Changing a minibinder for a cyanobacterial reductase

The target is a pyrroline-5-carboxylate reductase family protein from Cyanophyceae, possibly a single domain of it.

Target sequence: MIKFGTIGGGVMGEALLSRLIAQKVYLPSEILVSDPQPQRREFLTKTYGIGTTASNLEVATATEVLFLAIKPQIFEKVALELAVAADRKQGNNGETANSQPEAVVVSILAGVPLSKLEPAFPGRVVLRVMPNTP

Starting binder: MEIKILKVPPEPYEELEEGGEEARKIEAALNAFERVLSSIWDLIEEFYRERYGIDLEELEAELLIEISVNGRTFYFALLKER

Computed backbone of the complex, before any changes:
Amino acid sequence: MIKFGTIGGGVMGEALLSRLIAQKVYLPSEILVSDPQPQRREFLTKTYGIGTTASNLEVATATEVLFLAIKPQIFEKVALELAVAADRKQGNNGETANSQPEAVVVSILAGVPLSKLEPAFPGRVVLRVMPNTP
Amino acid sequence: MEIKILKVPPEPYEELEEGGEEARKIEAALNAFERVLSSIWDLIEEFYRERYGIDLEELEAELLIEISVNGRTFYFALLKER
């Protein structure tokens, strides 16, 4: 069962998953990472033993945490893709959602407010971290 | 070093129905985040230093957590314990 999902398999995404594996927070089999580049996906699987996919929607099925490890300029494209997919499923939301645990969407992007995150993850709990400097 | 999460302000969270859907979702989200936080704290510090020029060392810096549930926003402070 995938418990930790990461959208983005770049430098940040790799740093996150490698830390979580090294400290035994998640097993490699519990991690799924999305990235558009096939060579990047192959490298991550070979190096860390984790699952990879080209589909951001597939990663969004994680049960505990969905971490956004992408650059802010890439977020707009990802958000549009996810919003469109959610809209197409609205007419058959399946109130039969099998009561699986709901993953929290986590972002540490200080420049991307909740108003941009919420539409990309309708029905999801979104947790945004930002600095509170005086 | 320990990290604590506090409600700020507490009233909106305290007004939720005990055991209700929103309270349950907030608690689950905080628990899931706390599971990973200590392992990735150094990465968060480095990211903020490099990307935003912000030093999260113990003094003066703290993090805010915004949690959105059903279009409602709840605020928490993330504090390092001495």

Nothing here was measured: all structures and effects on binding come from a predictive model.

The reference is the best binder so far, initially the starting one. Its helix residue Ser39 touches target Gln23 and hydrogen-bonds through its backbone to target Arg19, while its Ala77 has no steady contact. How does the mutant Ser39→Pro/Ala77→Ile compare?

Prediction: The pair is predicted to impair binding. Pro39 only grazes those partners, and Ile77 gains none. Proline lacks a backbone amide hydrogen and probably distorts the helix.

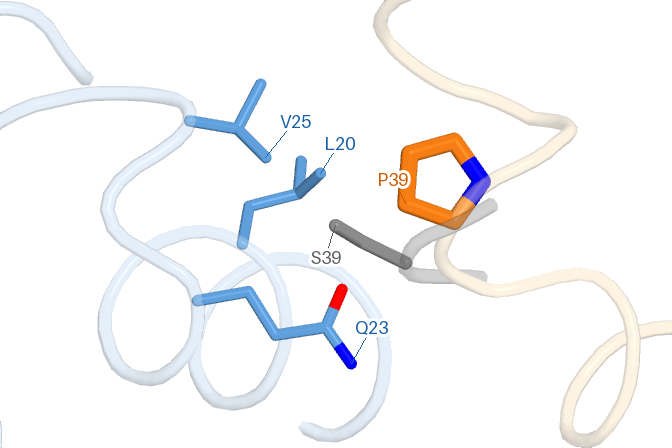
Ser39→Pro near target Leu20, Gln23 and Val25, with the old side chain gray, the new one orange and target residues blue. In every panel, a dashed line is a polar contact in that particular model; the discussion ignores those that don't recur across predictions.

In the binder's second strand, Leu63 touches target Val129 and Pro131, Glu66 forms a salt bridge with target Arg128, and Ser68 hydrogen-bonds to target Glu118. Thr73, in the third strand, meets target Leu114. What follows from Leu63→Tyr/Glu66→Arg/Ser68→Phe/Thr73→Phe?

Prediction: This mutant is far inferior by the score. Backbone pairing at 66 and 68 survives, but both polar side-chain links vanish and Tyr63 loses target Val129. Placing arginine opposite arginine may add repulsion.

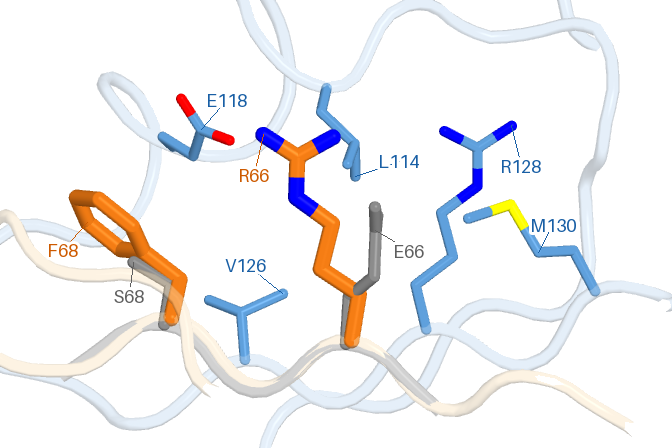
Glu66→Arg and Ser68→Phe by target Leu114, Glu118 and Arg128.

Binder Leu64 pairs its backbone with target Met130 and rests against that residue and Asn132. What about Ser39→Pro/Leu64→Lys?

Prediction: Binding is predicted to be impaired. Lys64 keeps the backbone bond and the Asn132 contact, while Pro39 again loosens its hold on target Arg19 and Gln23, making proline the likelier cause.

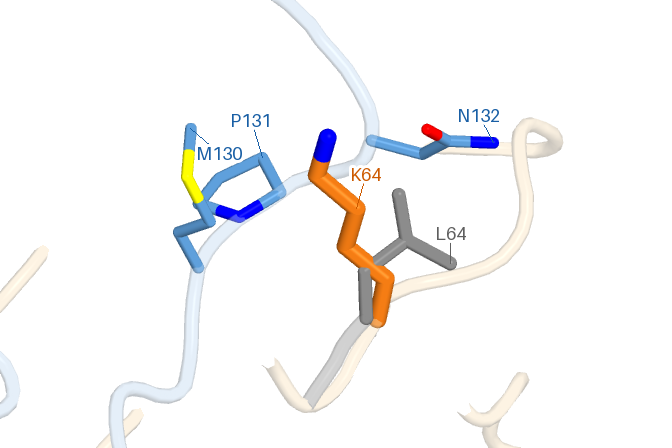
Leu64→Lys beside target Met130, Pro131 and Asn132.

Leu43 in the binder's helix lies against target Ala15, Leu16 and Arg19. Loop residue Glu62 bonds to target Asn132 through both backbone and side chain. What does Leu43→Lys/Glu62→Phe do?

Prediction: The score is essentially unchanged. Lys43 packs only against target Ala15 and sits near the like-charged Arg19, and Phe62 keeps just the backbone bond. A new backbone bond from binder Ala61 to target Asn132 may compensate.

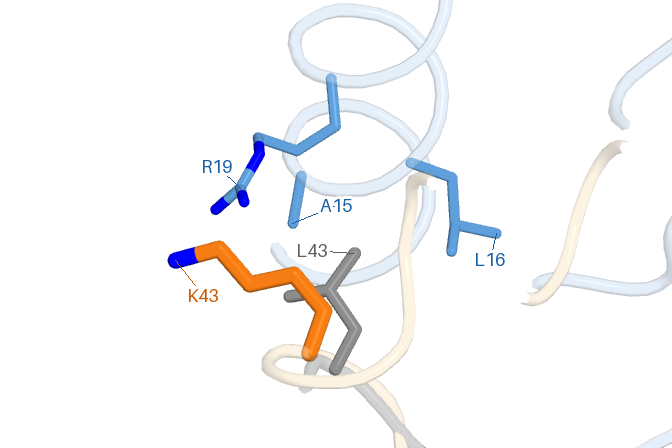
Leu43→Lys near target Ala15, Leu16 and Arg19.

Binder strand residue Ile67 contacts target Leu127, and Leu78 has no steady partner. With Ser39 and Leu64 placed as before, how does Ser39→Pro/Leu64→Lys/Ile67→Val/Leu78→Ile fare?

Prediction: It is inferior by the score. The shorter Val67 only skims target Leu127, and Ile78 hardly reaches Val129. All the proline mutants have fallen behind, consistent with a disturbed helix.

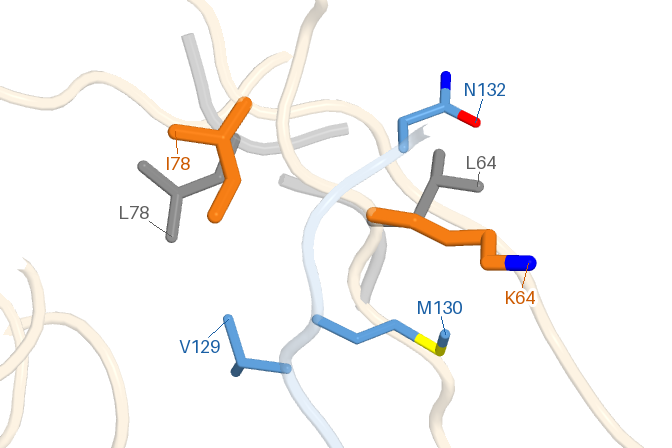
Leu64→Lys and Leu78→Ile by target Val129, Met130 and Asn132.

The binder's helical Asp42 forms a salt bridge with target Arg19. In its strands, Leu64 and Ile65 touch target Met130 and Leu127 respectively, and Lys7 has no lasting contact. What is expected of Lys7→Phe/Asp42→Glu/Leu64→Lys/Ile65→Val?

Prediction: These changes are predicted to improve binding, and the mutant becomes the reference. The longer Glu42 keeps the bridge and adds a hydrogen bond to target Gln23, while Val65 touches both Leu127 and Val129. Either could help. Phe7 stays off the interface, and Lys64 retains its backbone bond.

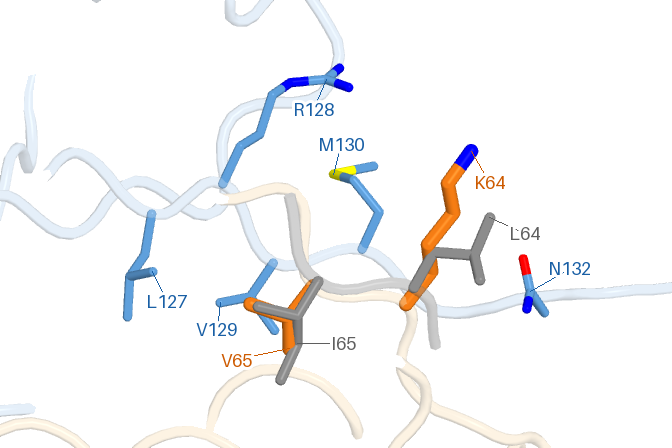
Leu64→Lys and Ile65→Val along target Leu127, Val129 and Met130.

In the binder's helix, Lys25 now hydrogen-bonds to the backbone of target Gly123, and Phe33 sits on target Val106, Leu127 and Val129. Glu62 pairs with target Asn132, and Leu63 covers Val129 and Pro131. How does Lys25→Ile/Phe33→Tyr/Glu62→Phe/Leu63→Ile compare?

Prediction: It is predicted to impair binding severely. Ile25 loses the hydrogen bond, Tyr33 has no steady contact, and Ile63 shifts to target Met130. A hydroxyl plausibly suits the oily patch under position 33 poorly.

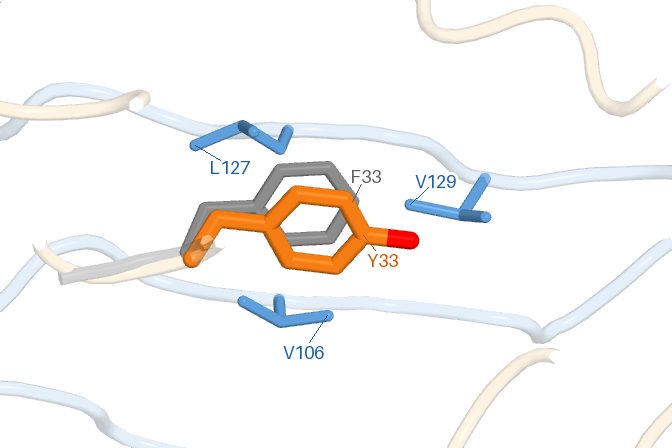
Phe33→Tyr by target Val106, Leu127 and Val129.

Binder helix residues Ala32 and Tyr48 touch target Glu64 and Pro131 respectively. In the binder's loop, Leu59 lacks a partner and Glu62 pairs with target Asn132. What happens with Ala32→Val/Tyr48→Glu/Leu59→His/Glu62→Leu?

Prediction: The result is inferior by the score. Val32 keeps its contact and His59 makes none, but Leu62 loses the backbone bond. Glu48 scarcely meets target Pro131, and binder Ile44 and Leu56 also leave it. Uncovering this nonpolar ring may be costly.

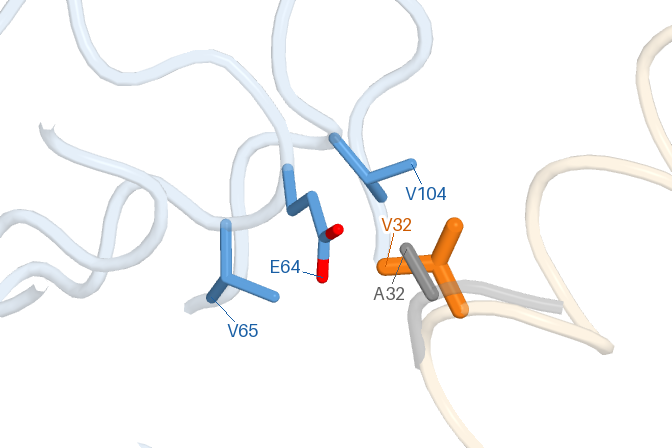
Ala32→Val near target Glu64, Val65 and Val104.

The binder's helical Glu46 forms a salt bridge with target Arg19, and loop residue Asn70 brushes target Gly123. Ala32 and Glu62 still meet target Glu64 and Asn132. What of Ala32→Ile/Glu46→Lys/Glu62→Arg/Asn70→Asp?

Prediction: Predicted binding stays about level. Ile32 adds target Val104, Arg62 keeps the backbone bond, and Lys46 and Asp70 have no steady partners. The bridge from position 46 appears dispensable.

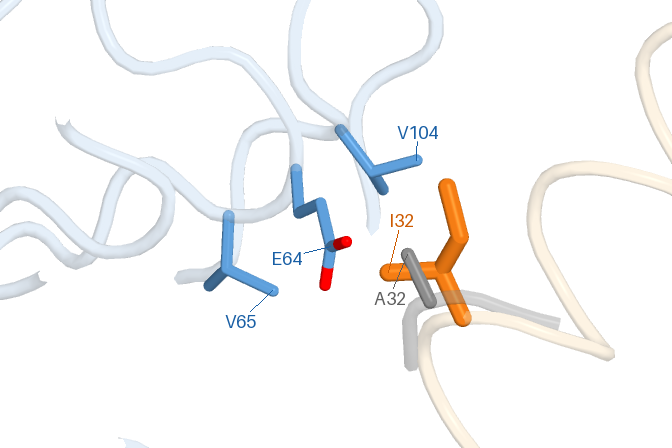
Ala32→Ile near target Glu64, Val65 and Val104.

Binder Phe33 and Leu63 share target Val129, Glu66 bridges to target Arg128, and Ile67 touches target Val125 and Leu127. How does Phe33→Ser/Leu63→Met/Glu66→Ile/Ile67→Met do?

Prediction: The set is predicted to impair binding. Met67 preserves its contacts, but Ser33 barely reaches the hydrophobic patch, Met63 loses target Pro131, and Ile66 trades the salt bridge for packing on target Leu114 and Met130. Any of these losses could contribute.

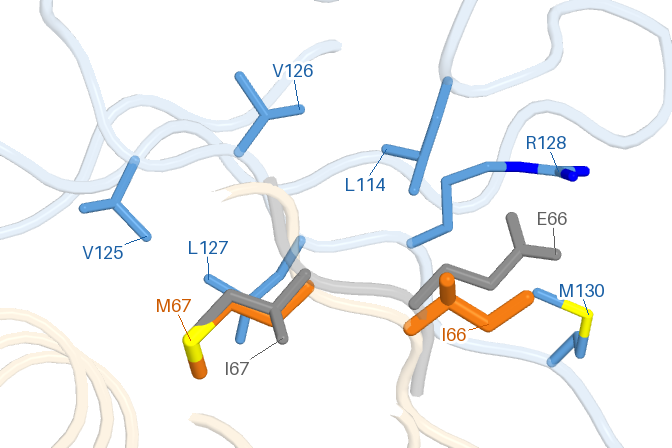
Glu66→Ile and Ile67→Met by target Leu114, Val125, Leu127 and Arg128.

Along the binder's helix, Arg35 bonds to target Glu64 and the Val25 backbone, and Val36 nestles among target Phe4, Leu20, Tyr26 and Val65. Ser39 bonds to target Gln23, and Glu46 to Arg19. What does Arg35→Asn/Val36→Ala/Ser39→Ala/Glu46→Phe bring?

Prediction: The score hardly moves. Asn35 and Ala36 largely withdraw, but Ala39 lies against target Arg19 and Leu20, and Phe46 against Ala15 and Arg19. This new packing may offset the losses.

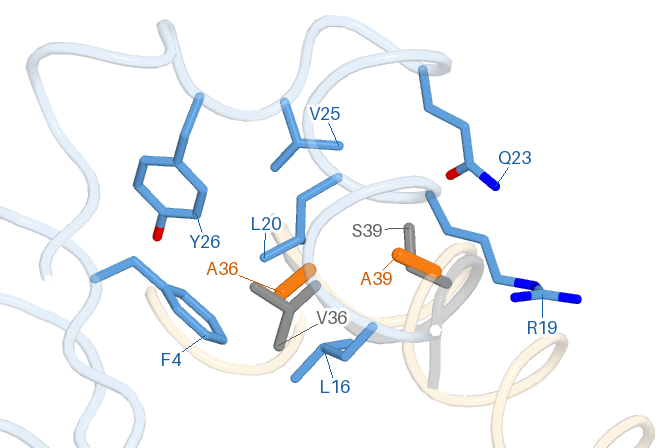
Ser39→Ala and Val36→Ala by target Phe4, Leu20, Gln23 and Tyr26.

The binder's Phe33 covers target Val106, Leu127 and Val129, and Phe47, further along the helix, touches target Met12. In its loop, Glu60 has no partner and Glu62 pairs with target Asn132. How does Phe33→Leu/Phe47→Ile/Glu60→Gly/Glu62→Asp compare?

Prediction: Superior by the score, it becomes the reference. Leu33 holds only target Leu127, Ile47 grazes Ile108, Gly60 remains free, and Asp62 keeps the backbone bond. These sparser contacts do not explain the gain.

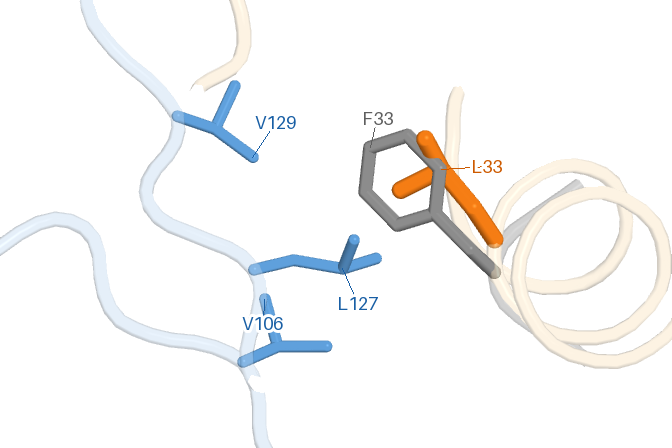
Phe33→Leu by target Val106, Leu127 and Val129.

Binder Val36 touches target Phe4, Leu20 and Tyr26, and Glu42 bonds to target Arg19 and Gln23. Binder Tyr48 rests on target Pro131, and binder Val65 on target Leu127 and Val129. What follows from Val36→Leu/Glu42→Asp/Tyr48→Leu/Val65→Ile?

Prediction: The mutant is predicted to impair binding greatly. Asp42 loses both partners and Ile65 loses target Val129, undoing earlier gains. Leu48 retains target Pro131, while Leu36 swaps target Tyr26 for Val65, perhaps because its bulk displaces the helix.

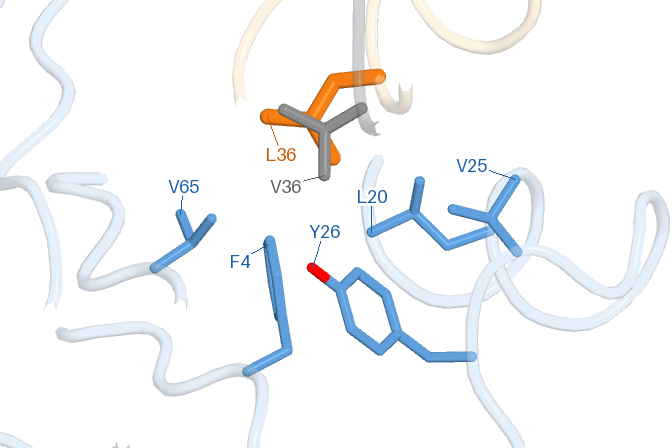
Val36→Leu among target Phe4, Leu20, Tyr26 and Val65.

Ile44 in the binder's helix lies on target Ile108, Val129 and Pro131. Binder Ala32 now only brushes target Glu64, Val65 and Val104, while Glu46 bridges to target Arg19 and Thr73 meets Leu114. What about Ala32→Val/Ile44→Glu/Glu46→Phe/Thr73→Ala?

Prediction: By the score, this is inferior. Val32 stays marginal, Phe46 finds target Val11 and Ala15, and Ala73 nearly leaves Leu114. Glu44 loses target Val129 and puts a charge in a hydrophobic site, a likely penalty.

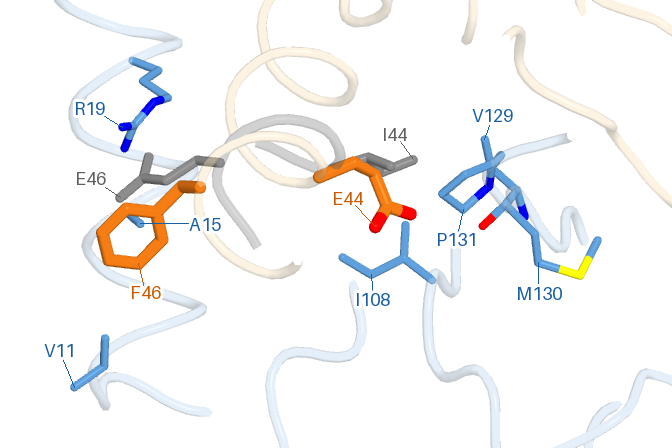
Ile44→Glu and Glu46→Phe by target Ala15, Arg19, Ile108 and Val129.

Binder Ile67 lies across target Val125 and Leu127, and Ala77 in the neighbouring strand has no steady contact. What does Ile67→Met/Ala77→Ile do?

Prediction: The pair is predicted to improve binding and becomes the reference. Met67 keeps the same partners, and Ile77 only brushes target Asn132. Flexible methionine might fit better, or isoleucine might stabilize its strand, but the contacts cannot decide. Both appeared earlier in inferior mutants, where other changes may have masked a benefit.

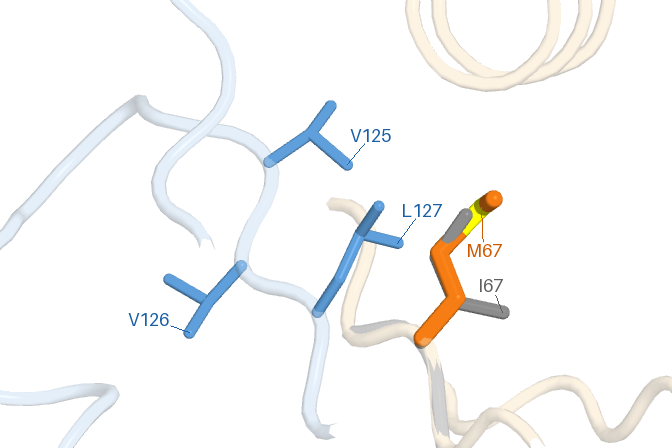
Ile67→Met along target Val125, Val126 and Leu127.

Binder Val36 fills the site around target Phe4 and Tyr26, and Leu43 meets target Leu16, Phe67 and Ile108. Binder Leu63 spans target Val129 to Pro131, and Met67 covers target Val125 and Leu127. How does Val36→Phe/Leu43→Met/Leu63→Phe/Met67→Thr fare?

Prediction: It is markedly inferior by the score. Phe36 loses target Phe4 and Tyr26, Met43 loses Ile108, and Phe63 loses Val129. Thr67 gains a hydrogen bond to the target backbone but drops Val125. The aromatic rings may be too bulky for their sites.

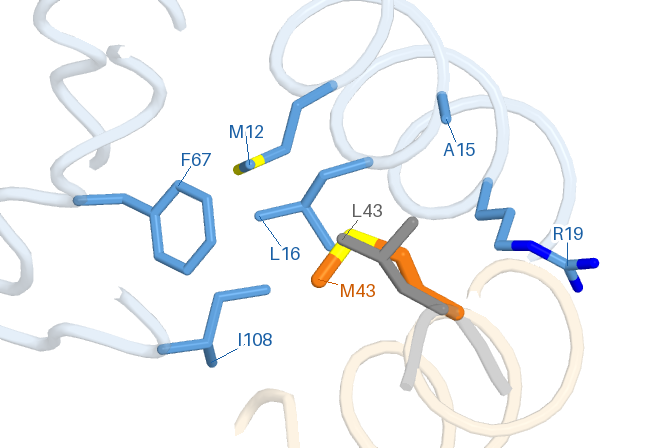
Leu43→Met near target Leu16, Phe67 and Ile108.

Binder Ser39 touches target Leu20 and bonds to Gln23, and Lys64 meets target Met130 and Asn132. With Val36 and Leu43 in the same hydrophobic sites, what is expected of Val36→Met/Ser39→Tyr/Leu43→Ile/Lys64→Phe?

Prediction: Impaired binding is predicted. Phe64 preserves its contacts, but Met36 holds only target Val65, Tyr39 loses the hydrogen bond, and Ile43 leaves target Phe67 and Ile108. Larger residues at 36 and 39 may push the helix outward.

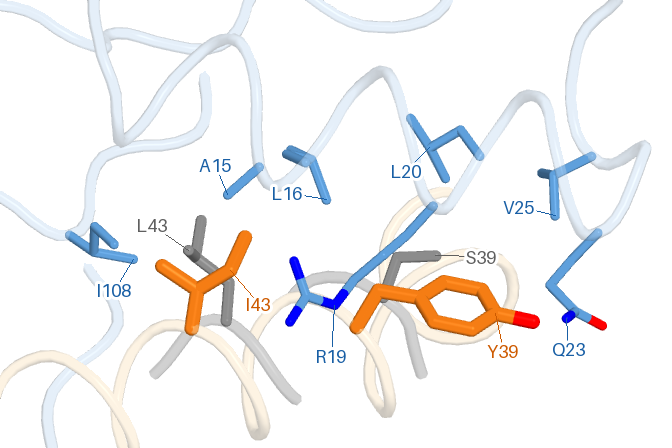
Leu43→Ile and Ser39→Tyr by target Leu16, Arg19, Gln23 and Ile108.

The binder's helical Ala29 sits against target Val104 and Val125, and its strand residue Val69 also touches Val125. What happens with Ala29→Gln/Val69→Trp?

Prediction: This pair is inferior by the score. Trp69 keeps target Val125, but Gln29 and binder Lys25 lose it, and the salt bridge from binder Arg35 to target Glu64 breaks. Crowding around Val125 is a plausible cause.

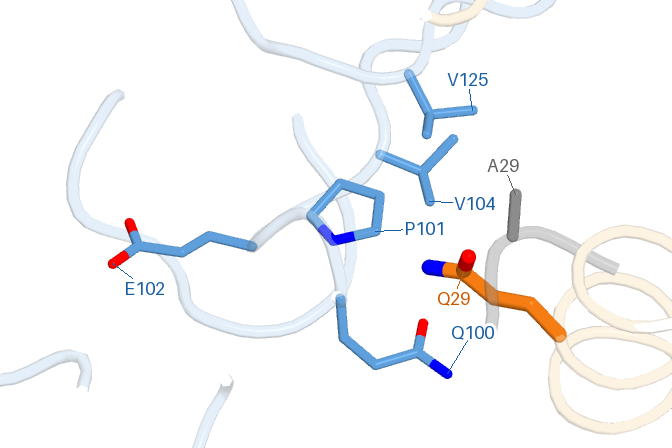
Ala29→Gln near target Val104 and Val125.

The best design carries Lys7→Phe/Phe33→Leu/Asp42→Glu/Phe47→Ile/Glu60→Gly/Glu62→Asp/Leu64→Lys/Ile65→Val/Ile67→Met/Ala77→Ile. It is far superior to the start by the score, and its interface is predicted with confidence.

Final binder: MEIKILFVPPEPYEELEEGGEEARKIEAALNALERVLSSIWELIEEIYRERYGIDLEELGADLKVEMSVNGRTFYFILLKER

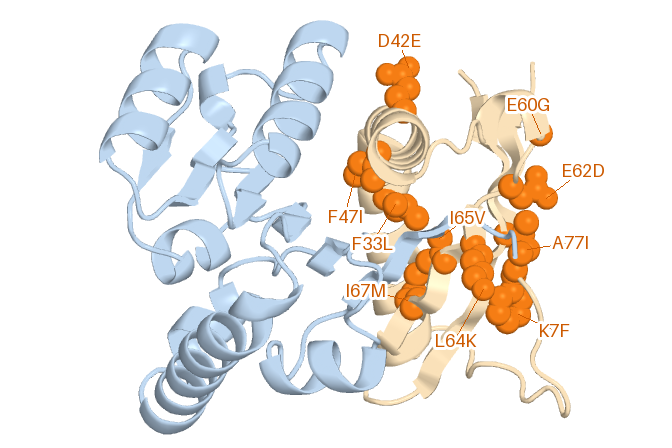
The whole final complex, with the target pale blue, the binder pale orange and side chains that differ from the start as orange spheres.

Because the changes came in groups, preferences at single positions are inferences. The predictions favor a binder strand whose backbone at 62, 64, 66 and 68 pairs with target Asn132, Met130, Arg128 and Val126. Side chains at 62 and 64 can vary, whereas Glu66 and Ser68 suit target Arg128 and Glu118. Leu63, Val65, Met67 and Val69 cover the nonpolar surface from target Pro131 to Val125.

On the binder's helix, the predictions favor small Ala29, moderately sized hydrophobic residues at 33, 36, 43 and 44, Tyr48 against target Pro131, and Glu42 reaching target Arg19 and Gln23. They argue against proline at 39, anything larger than valine at 36, polar groups at 33 or 44, aromatic rings at 63, loss of the acid at 66, and added bulk around target Val125.